The target is the circadian clock protein KaiB from Rhodoblastus acidophilus.

Target sequence: MEGREAYRLLLFVSGATPRSMRAVAAVRNLCDTRLPGAYRLDVIDAFLDPVLARDHQILALPTLLRLSPGPTKMFVGDISDPVRLAAGLGLSWRPVIAPGAPS

Starting binder: PPRFRRGPNGADYRVSFTLRNPSGREVFLNYEPEGLRTDALIAAFADEMRELLEHFRRQGYRVVELRVEAVEEDERYRRLKRLLEELYRRFR

The two are predicted to dock like this:
Amino acid sequence: MEGREAYRLLLFVSGATPRSMRAVAAVRNLCDTRLPGAYRLDVIDAFLDPVLARDHQILALPTLLRLSPGPTKMFVGDISDPVRLAAGLGLSWRPVIAPGAPS
Amino acid sequence: PPRFRRGPNGADYRVSFTLRNPSGREVFLNYEPEGLRTDALIAAFADEMRELLEHFRRQGYRVVELRVEAVEEDERYRRLKRLLEELYRRFR
């Protein structure tokens, strides 16, 4: 696993609301499809850990933060659309058609 | 790239701002507003975007991209786009 780029993601949500759960599902589904075995996602309830949210300058929820690969990227607002999410995370528009082929 | 399609929530518009600061960090503001049926509601949405952009501007972010997409490019779309383009120019 050394030398392989891995995505480190924090997803800040407001509890277990339907909006929060849709955001979690969208991010997890995209990462499982496009980054199998190559990501780490932590879901953080900003009301239970407000210091962590403040330290990362989280203004609105839900917010997805990509800590790596650098530089840091932040997604605010509607983060349930997989096409927009993939583009923003820096993943290509290539369809995942070739089995076992990385991008 | 594919054309804008109605999102999973049935929204008629998709609005995206890309912001970047001097250290290379990026912020993506993505919204699919619903029910912008009057000029007042369009202005209110644009004001919400302005407040977010002011918040990030105080942190050193500048707007590097605006995308405004609609299922139908009617008069309301053109008004929304004009207001958001003014924000783009102000915060770039």

Every structure and every change in binding described here comes from computation, not from measurement.

## Mutant 1

Problem: What consequence does changing the binder's arginine 25 to leucine have for binding?

Solution: Predicted binding becomes stronger. In the binder's second strand, both side chains rest against target Thr72, so an uncharged, hydrophobic group may simply suit that spot better. Elsewhere, binder Asn30 gains a hydrogen bond to the backbone of target Asp78, while binder His55 leaves target Leu59. This mutant becomes the reference, the design on which further substitutions are made and judged.

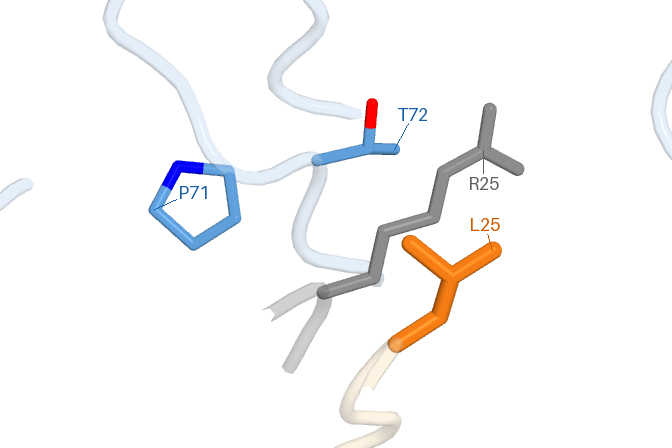
Arginine 25 to leucine, with the old side chain gray, the new one orange, and target Pro71 and Thr72 blue. The close-ups each come from a single predicted structure, whose polar contacts are dashed; the text goes by what most predictions agree on, which may be fewer bonds.

## Mutant 2

Problem: With phenylalanine 28 to methionine and leucine 52 to histidine, does the binder hold more tightly or more loosely than the reference?

Solution: Far more loosely, by prediction, and no reliable bound arrangement emerges. In the reference, binder Phe28 lies against target Lys73 and Phe75, and its backbone pairs with target Met74 and Val76. Leu52, in the binder's first helix, only grazes target Ala60. Either losing the ring or putting a polar group in the helix could be responsible. Neither substitution is kept.

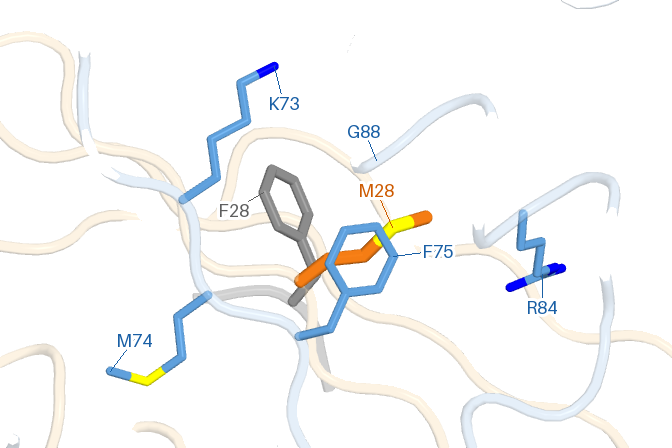
Phenylalanine 28 to methionine, near target Lys73, Met74 and Phe75.

## Mutant 3

Problem: How would you characterise the effect of changing the binder's phenylalanine 56 to tryptophan?

Solution: Very unfavourable: modelled binding suffers greatly, and the reference stands. Phe56 reaches from the binder's first helix to target Leu59. The larger ring may not fit there, although the mutant's placement is too uncertain to show this.

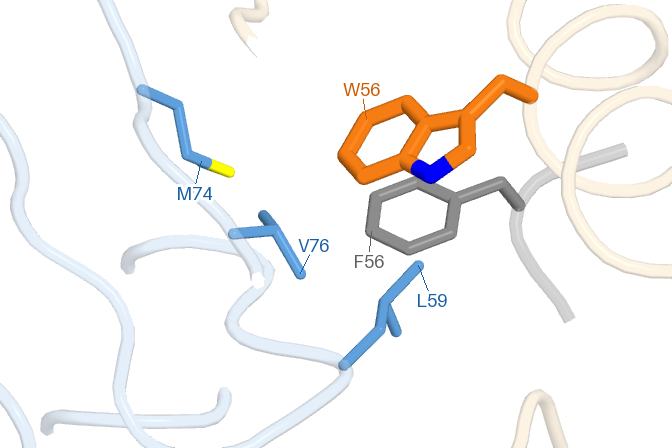
Phenylalanine 56 to tryptophan, with target Leu59, Met74 and Val76.

## Mutant 4

Problem: Do glutamate 26 to alanine and asparagine 30 to serine make the binder stick better?

Solution: No, they make predicted binding much worse, leaving no trustworthy complex. Both positions pair with the target through their backbones, but the side chains also take part: binder Glu26 forms a salt bridge with target Lys73, and binder Asn30 hydrogen-bonds to target Arg84 and the Asp78 backbone. Shortening them probably sacrifices these links, though their shares cannot be separated. The reference is unchanged.

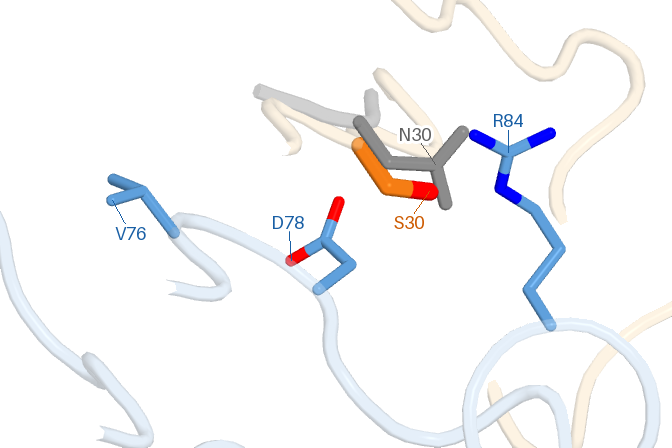
Asparagine 30 to serine, with target Val76, Asp78 and Arg84.

## Mutant 5

Problem: Does a binder carrying arginine 3 to glutamate and arginine 14 to glutamate bind less well than the reference?

Solution: Yes, far less well in the prediction, which cannot place it with confidence. Arg3, in a binder loop, merely brushes target Val83. Arg14, in the binder's first strand, forms a salt bridge with target Asp81 and lies against target Arg84 despite their like charges. Glutamate there would plausibly repel Asp81, but neither reversal is tested alone. Both are dropped.

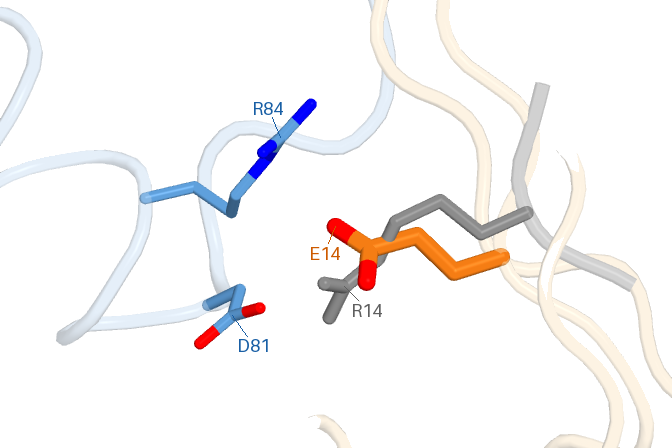
Arginine 14 to glutamate, with target Asp81 and Arg84.

## Mutant 6

Problem: What happens to binding when the binder takes leucine 29 to isoleucine and glutamine 59 to asparagine?

Solution: It is predicted to strengthen. Binder Ile29 keeps leucine's contact with target Val76, and its branched shape generally suits a strand. In the binder's first helix, Gln59 hardly reached target Gln57 and Leu59, whereas Asn59 settles against that leucine. Binder His55 and Tyr61 join it there, with His55 also hydrogen-bonding to the leucine's backbone. Either substitution may be responsible, and both enter the reference.

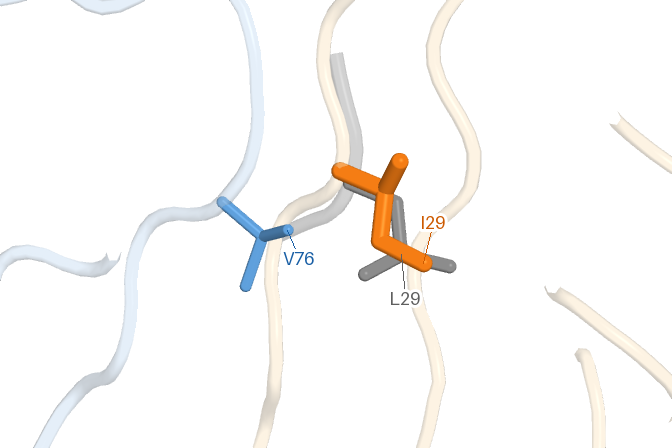
Leucine 29 to isoleucine, beside target Val76.

## Mutant 7

Problem: Does leucine 41 to alanine give a tighter or a looser binder?

Solution: A tighter one than the reference, as computed. Neither side chain at this position in the binder's first helix makes lasting contact with the target, so the contacts do not explain the gain. Ala41 is carried forward.

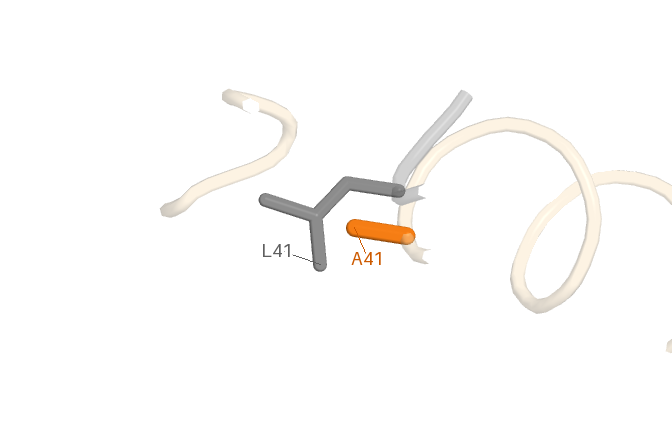
Leucine 41 to alanine, with no target residue near enough to draw.

## Mutant 8

Problem: What is the effect of changing the binder's phenylalanine 28 to serine?

Solution: Strongly unfavourable for predicted binding. Serine keeps the backbone hydrogen bonds to target Met74 and Val76 and still touches target Phe75, but no longer reaches target Lys73. Further along, binder Asn30 loses its side-chain bond to target Asp78, and binder Tyr31 parts from target Arg19. A small polar group seems a poor replacement for the ring's broad surface. Phe28 stays.

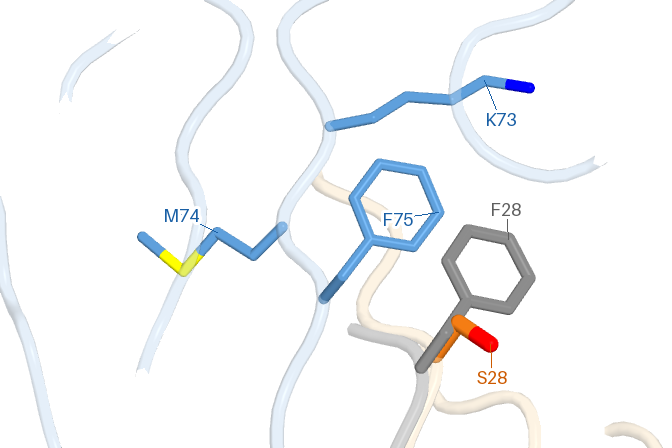
Phenylalanine 28 to serine, with target Lys73, Met74 and Phe75.

## Mutant 9

Problem: In your view, does phenylalanine 28 to glycine make the binder stick better?

Solution: No, computed binding is much worse. The backbone bonds survive, but packing against target Lys73 and Phe75 disappears. Binder Ile29 loses target Val76, and binder Asn30 and Tyr31 suffer the same losses as with serine. Together, these mutants suggest that strand pairing needs the support of the aromatic side chain, which the reference retains.

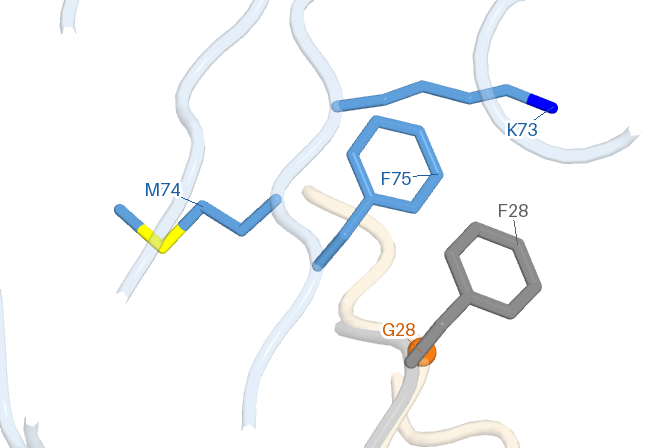
Phenylalanine 28 to glycine, with target Lys73, Met74 and Phe75.

## Mutant 10

Problem: Does the binder with asparagine 30 to histidine bind less well than the reference?

Solution: No, it is expected to bind about as well. Histidine preserves the backbone pairing with target Val76 and Asp78, and trades the side-chain bond to Asp78 for a hydrogen bond and packing with target Arg84. Meanwhile, binder Arg14 stops packing against that arginine and binder Ser16 loses its bond to it. Gains and losses appear to cancel, and Asn30 remains.

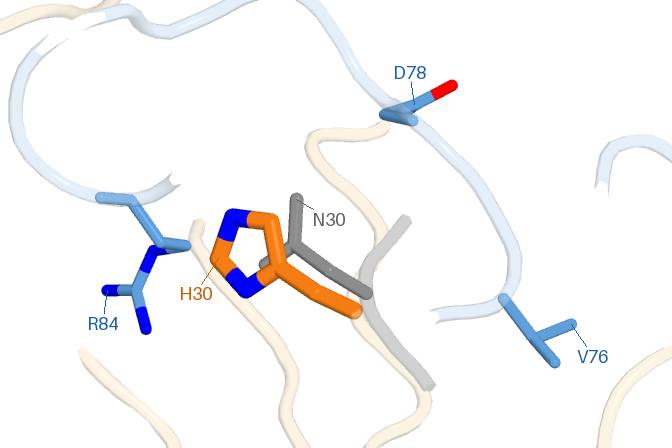
Asparagine 30 to histidine, with target Val76, Asp78 and Arg84.

## Mutant 11

Problem: What follows from changing the binder's proline 1 to aspartate and leucine 25 to arginine?

Solution: Predicted binding becomes much weaker. The binder's first residue has no stable target contact in either form. Binder Arg25 touches target Thr72 just as leucine does, while binder Tyr31 loses target Arg19. The result agrees with the first mutant's preference for leucine, although the aspartate may contribute. The reference holds.

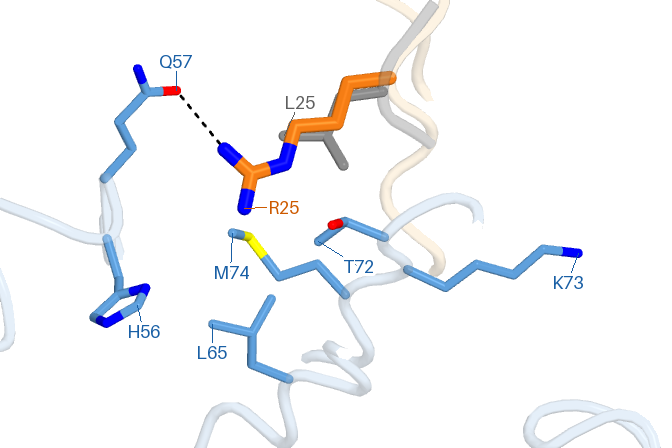
Leucine 25 to arginine, with target residues including Thr72, Lys73 and Met74.

## Mutant 12

Problem: Can you tell whether leucine 52 to proline tightens or loosens the binder's hold?

Solution: It loosens it greatly in the model, with no dependable docking. Binder Leu52 only skims target Ala60, so its main role may lie within the binder's own fold. Proline tends to break helices, and a structural role would also fit the earlier mutant containing histidine here. Leu52 is retained.

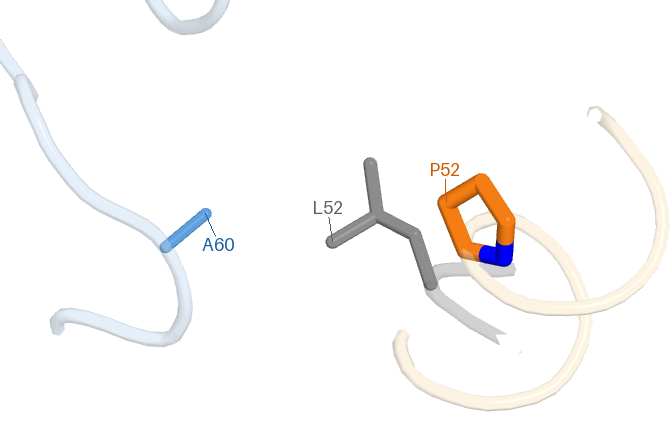
Leucine 52 to proline, near target Ala60.

## Mutant 13

Problem: How would you describe the effect of changing the binder's histidine 55 to arginine?

Solution: Favourable: predicted binding improves. From the binder's first helix, arginine keeps the hydrogen bond to the backbone of target Leu59, although both this position and binder Tyr61 stop packing against that residue. A long, flexible donor may form the bond more comfortably, but the contacts alone do not account for the gain. Arg55 joins the reference.

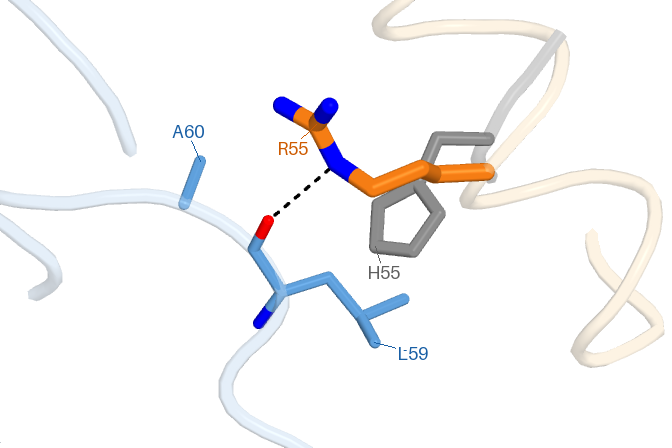
Histidine 55 to arginine, with target Leu59 and Ala60.

## Mutant 14

Problem: Would serine 16 to glutamate and tyrosine 88 to phenylalanine help the binder stick?

Solution: No, modelled binding stays roughly where it was. In the binder's first strand, Glu16 replaces serine's hydrogen bond to target Arg84 with a salt bridge. Position 88, in the binder's second helix, has no regular target contact either way. The cost of drawing charges out of water may offset the new attraction. Neither substitution is adopted.

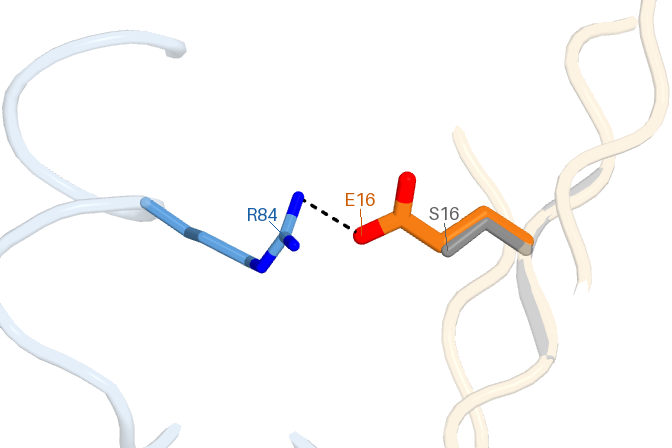
Serine 16 to glutamate, beside target Arg84.

## Mutant 15

Problem: Does the binder with valine 27 to tryptophan bind less well than the reference?

Solution: Yes, far less well by prediction, and how it would sit on the target is unclear. Binder Val27 lies within the paired strand, against target Met74. Tryptophan is probably too bulky for this space and may force the strands apart. Val27 stays.

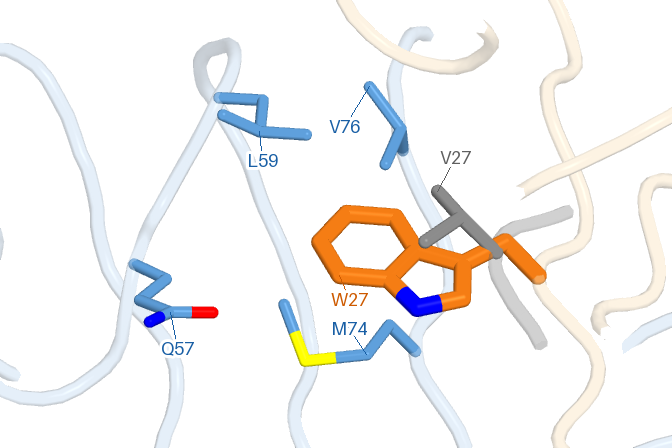
Valine 27 to tryptophan, with target Gln57, Leu59, Met74 and Val76.

## Mutant 16

Problem: What consequence do the binder substitutions arginine 37 to aspartate and tyrosine 61 to phenylalanine have?

Solution: Essentially none for predicted binding. Both sit in loops, and position 37 makes no persistent target contact with either charge. Binder Tyr61 hydrogen-bonds to target Gln57, which phenylalanine, lacking the hydroxyl, only brushes. That bond seems to add little. The reference is unchanged.

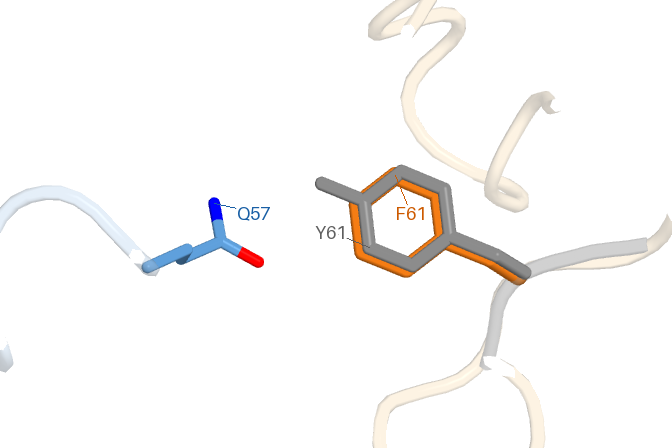
Tyrosine 61 to phenylalanine, near target Gln57.

## Mutant 17

Problem: With tyrosine 61 to asparagine and glutamate 69 to isoleucine, does the binder hold more tightly or more loosely?

Solution: Neither; it is computed to bind about as well. Binder Asn61 loses touch with target Gln57, and Ile69, in the binder's third strand, gives up a faint contact with target Arg84. Binder Leu25 and Phe56 gain packing with target Lys73 and Met74 respectively, while binder Asn59 leaves target Leu59. Again the bond to Gln57 looks dispensable. The reference stands.

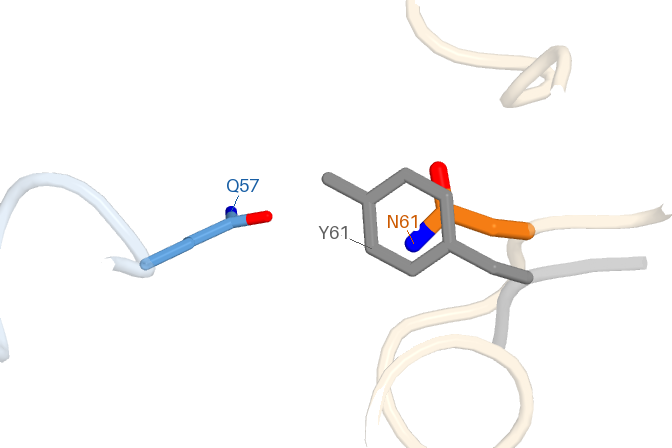
Tyrosine 61 to asparagine, near target Gln57.

## What KaiB wants from a binder

The best design is mutant 13, predicted to bind far better than the start. It carries arginine 25 to leucine, leucine 29 to isoleucine, leucine 41 to alanine, histidine 55 to arginine and glutamine 59 to asparagine.

Final binder: PPRFRRGPNGADYRVSFTLRNPSGLEVFINYEPEGLRTDAAIAAFADEMRELLERFRRNGYRVVELRVEAVEEDERYRRLKRLLEELYRRFR

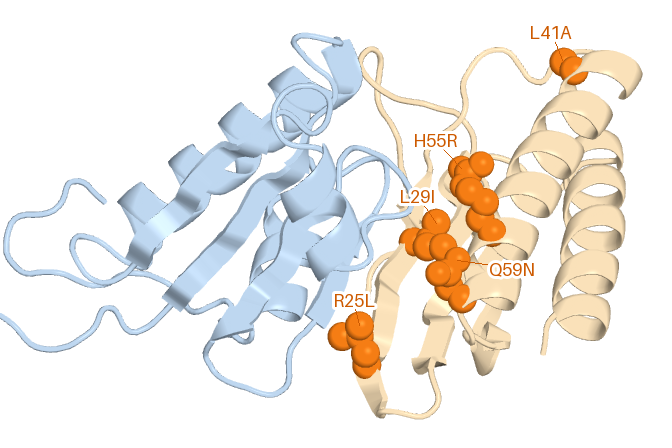
The final complex, with the target pale blue, the binder pale orange and side chains that differ from the start as orange spheres.

The predictions favour a binder strand that pairs with the backbone of target Met74, Val76 and Asp78, supported by hydrophobic side chains. Binder Leu25 meets target Thr72, compact Val27 meets target Met74, aromatic Phe28 covers target Lys73 and Phe75, and Ile29 meets target Val76.

Around that strand, they favour keeping polar partners: binder Glu26 for target Lys73, Arg14 for target Asp81, and a hydrogen-bonding asparagine or histidine at binder position 30, though the evidence for needing these comes from paired substitutions. On the binder's first helix, they favour Arg55 bonding to the backbone of target Leu59, with Phe56 and Asn59 against that residue, and Ala41 for reasons the contacts do not reveal.

Binder positions 16 and 61 appear tolerant. The predictions argue against stripping the ring from binder position 28, placing tryptophan at 27 or 56, restoring arginine at 25, or putting proline into the helix at 52.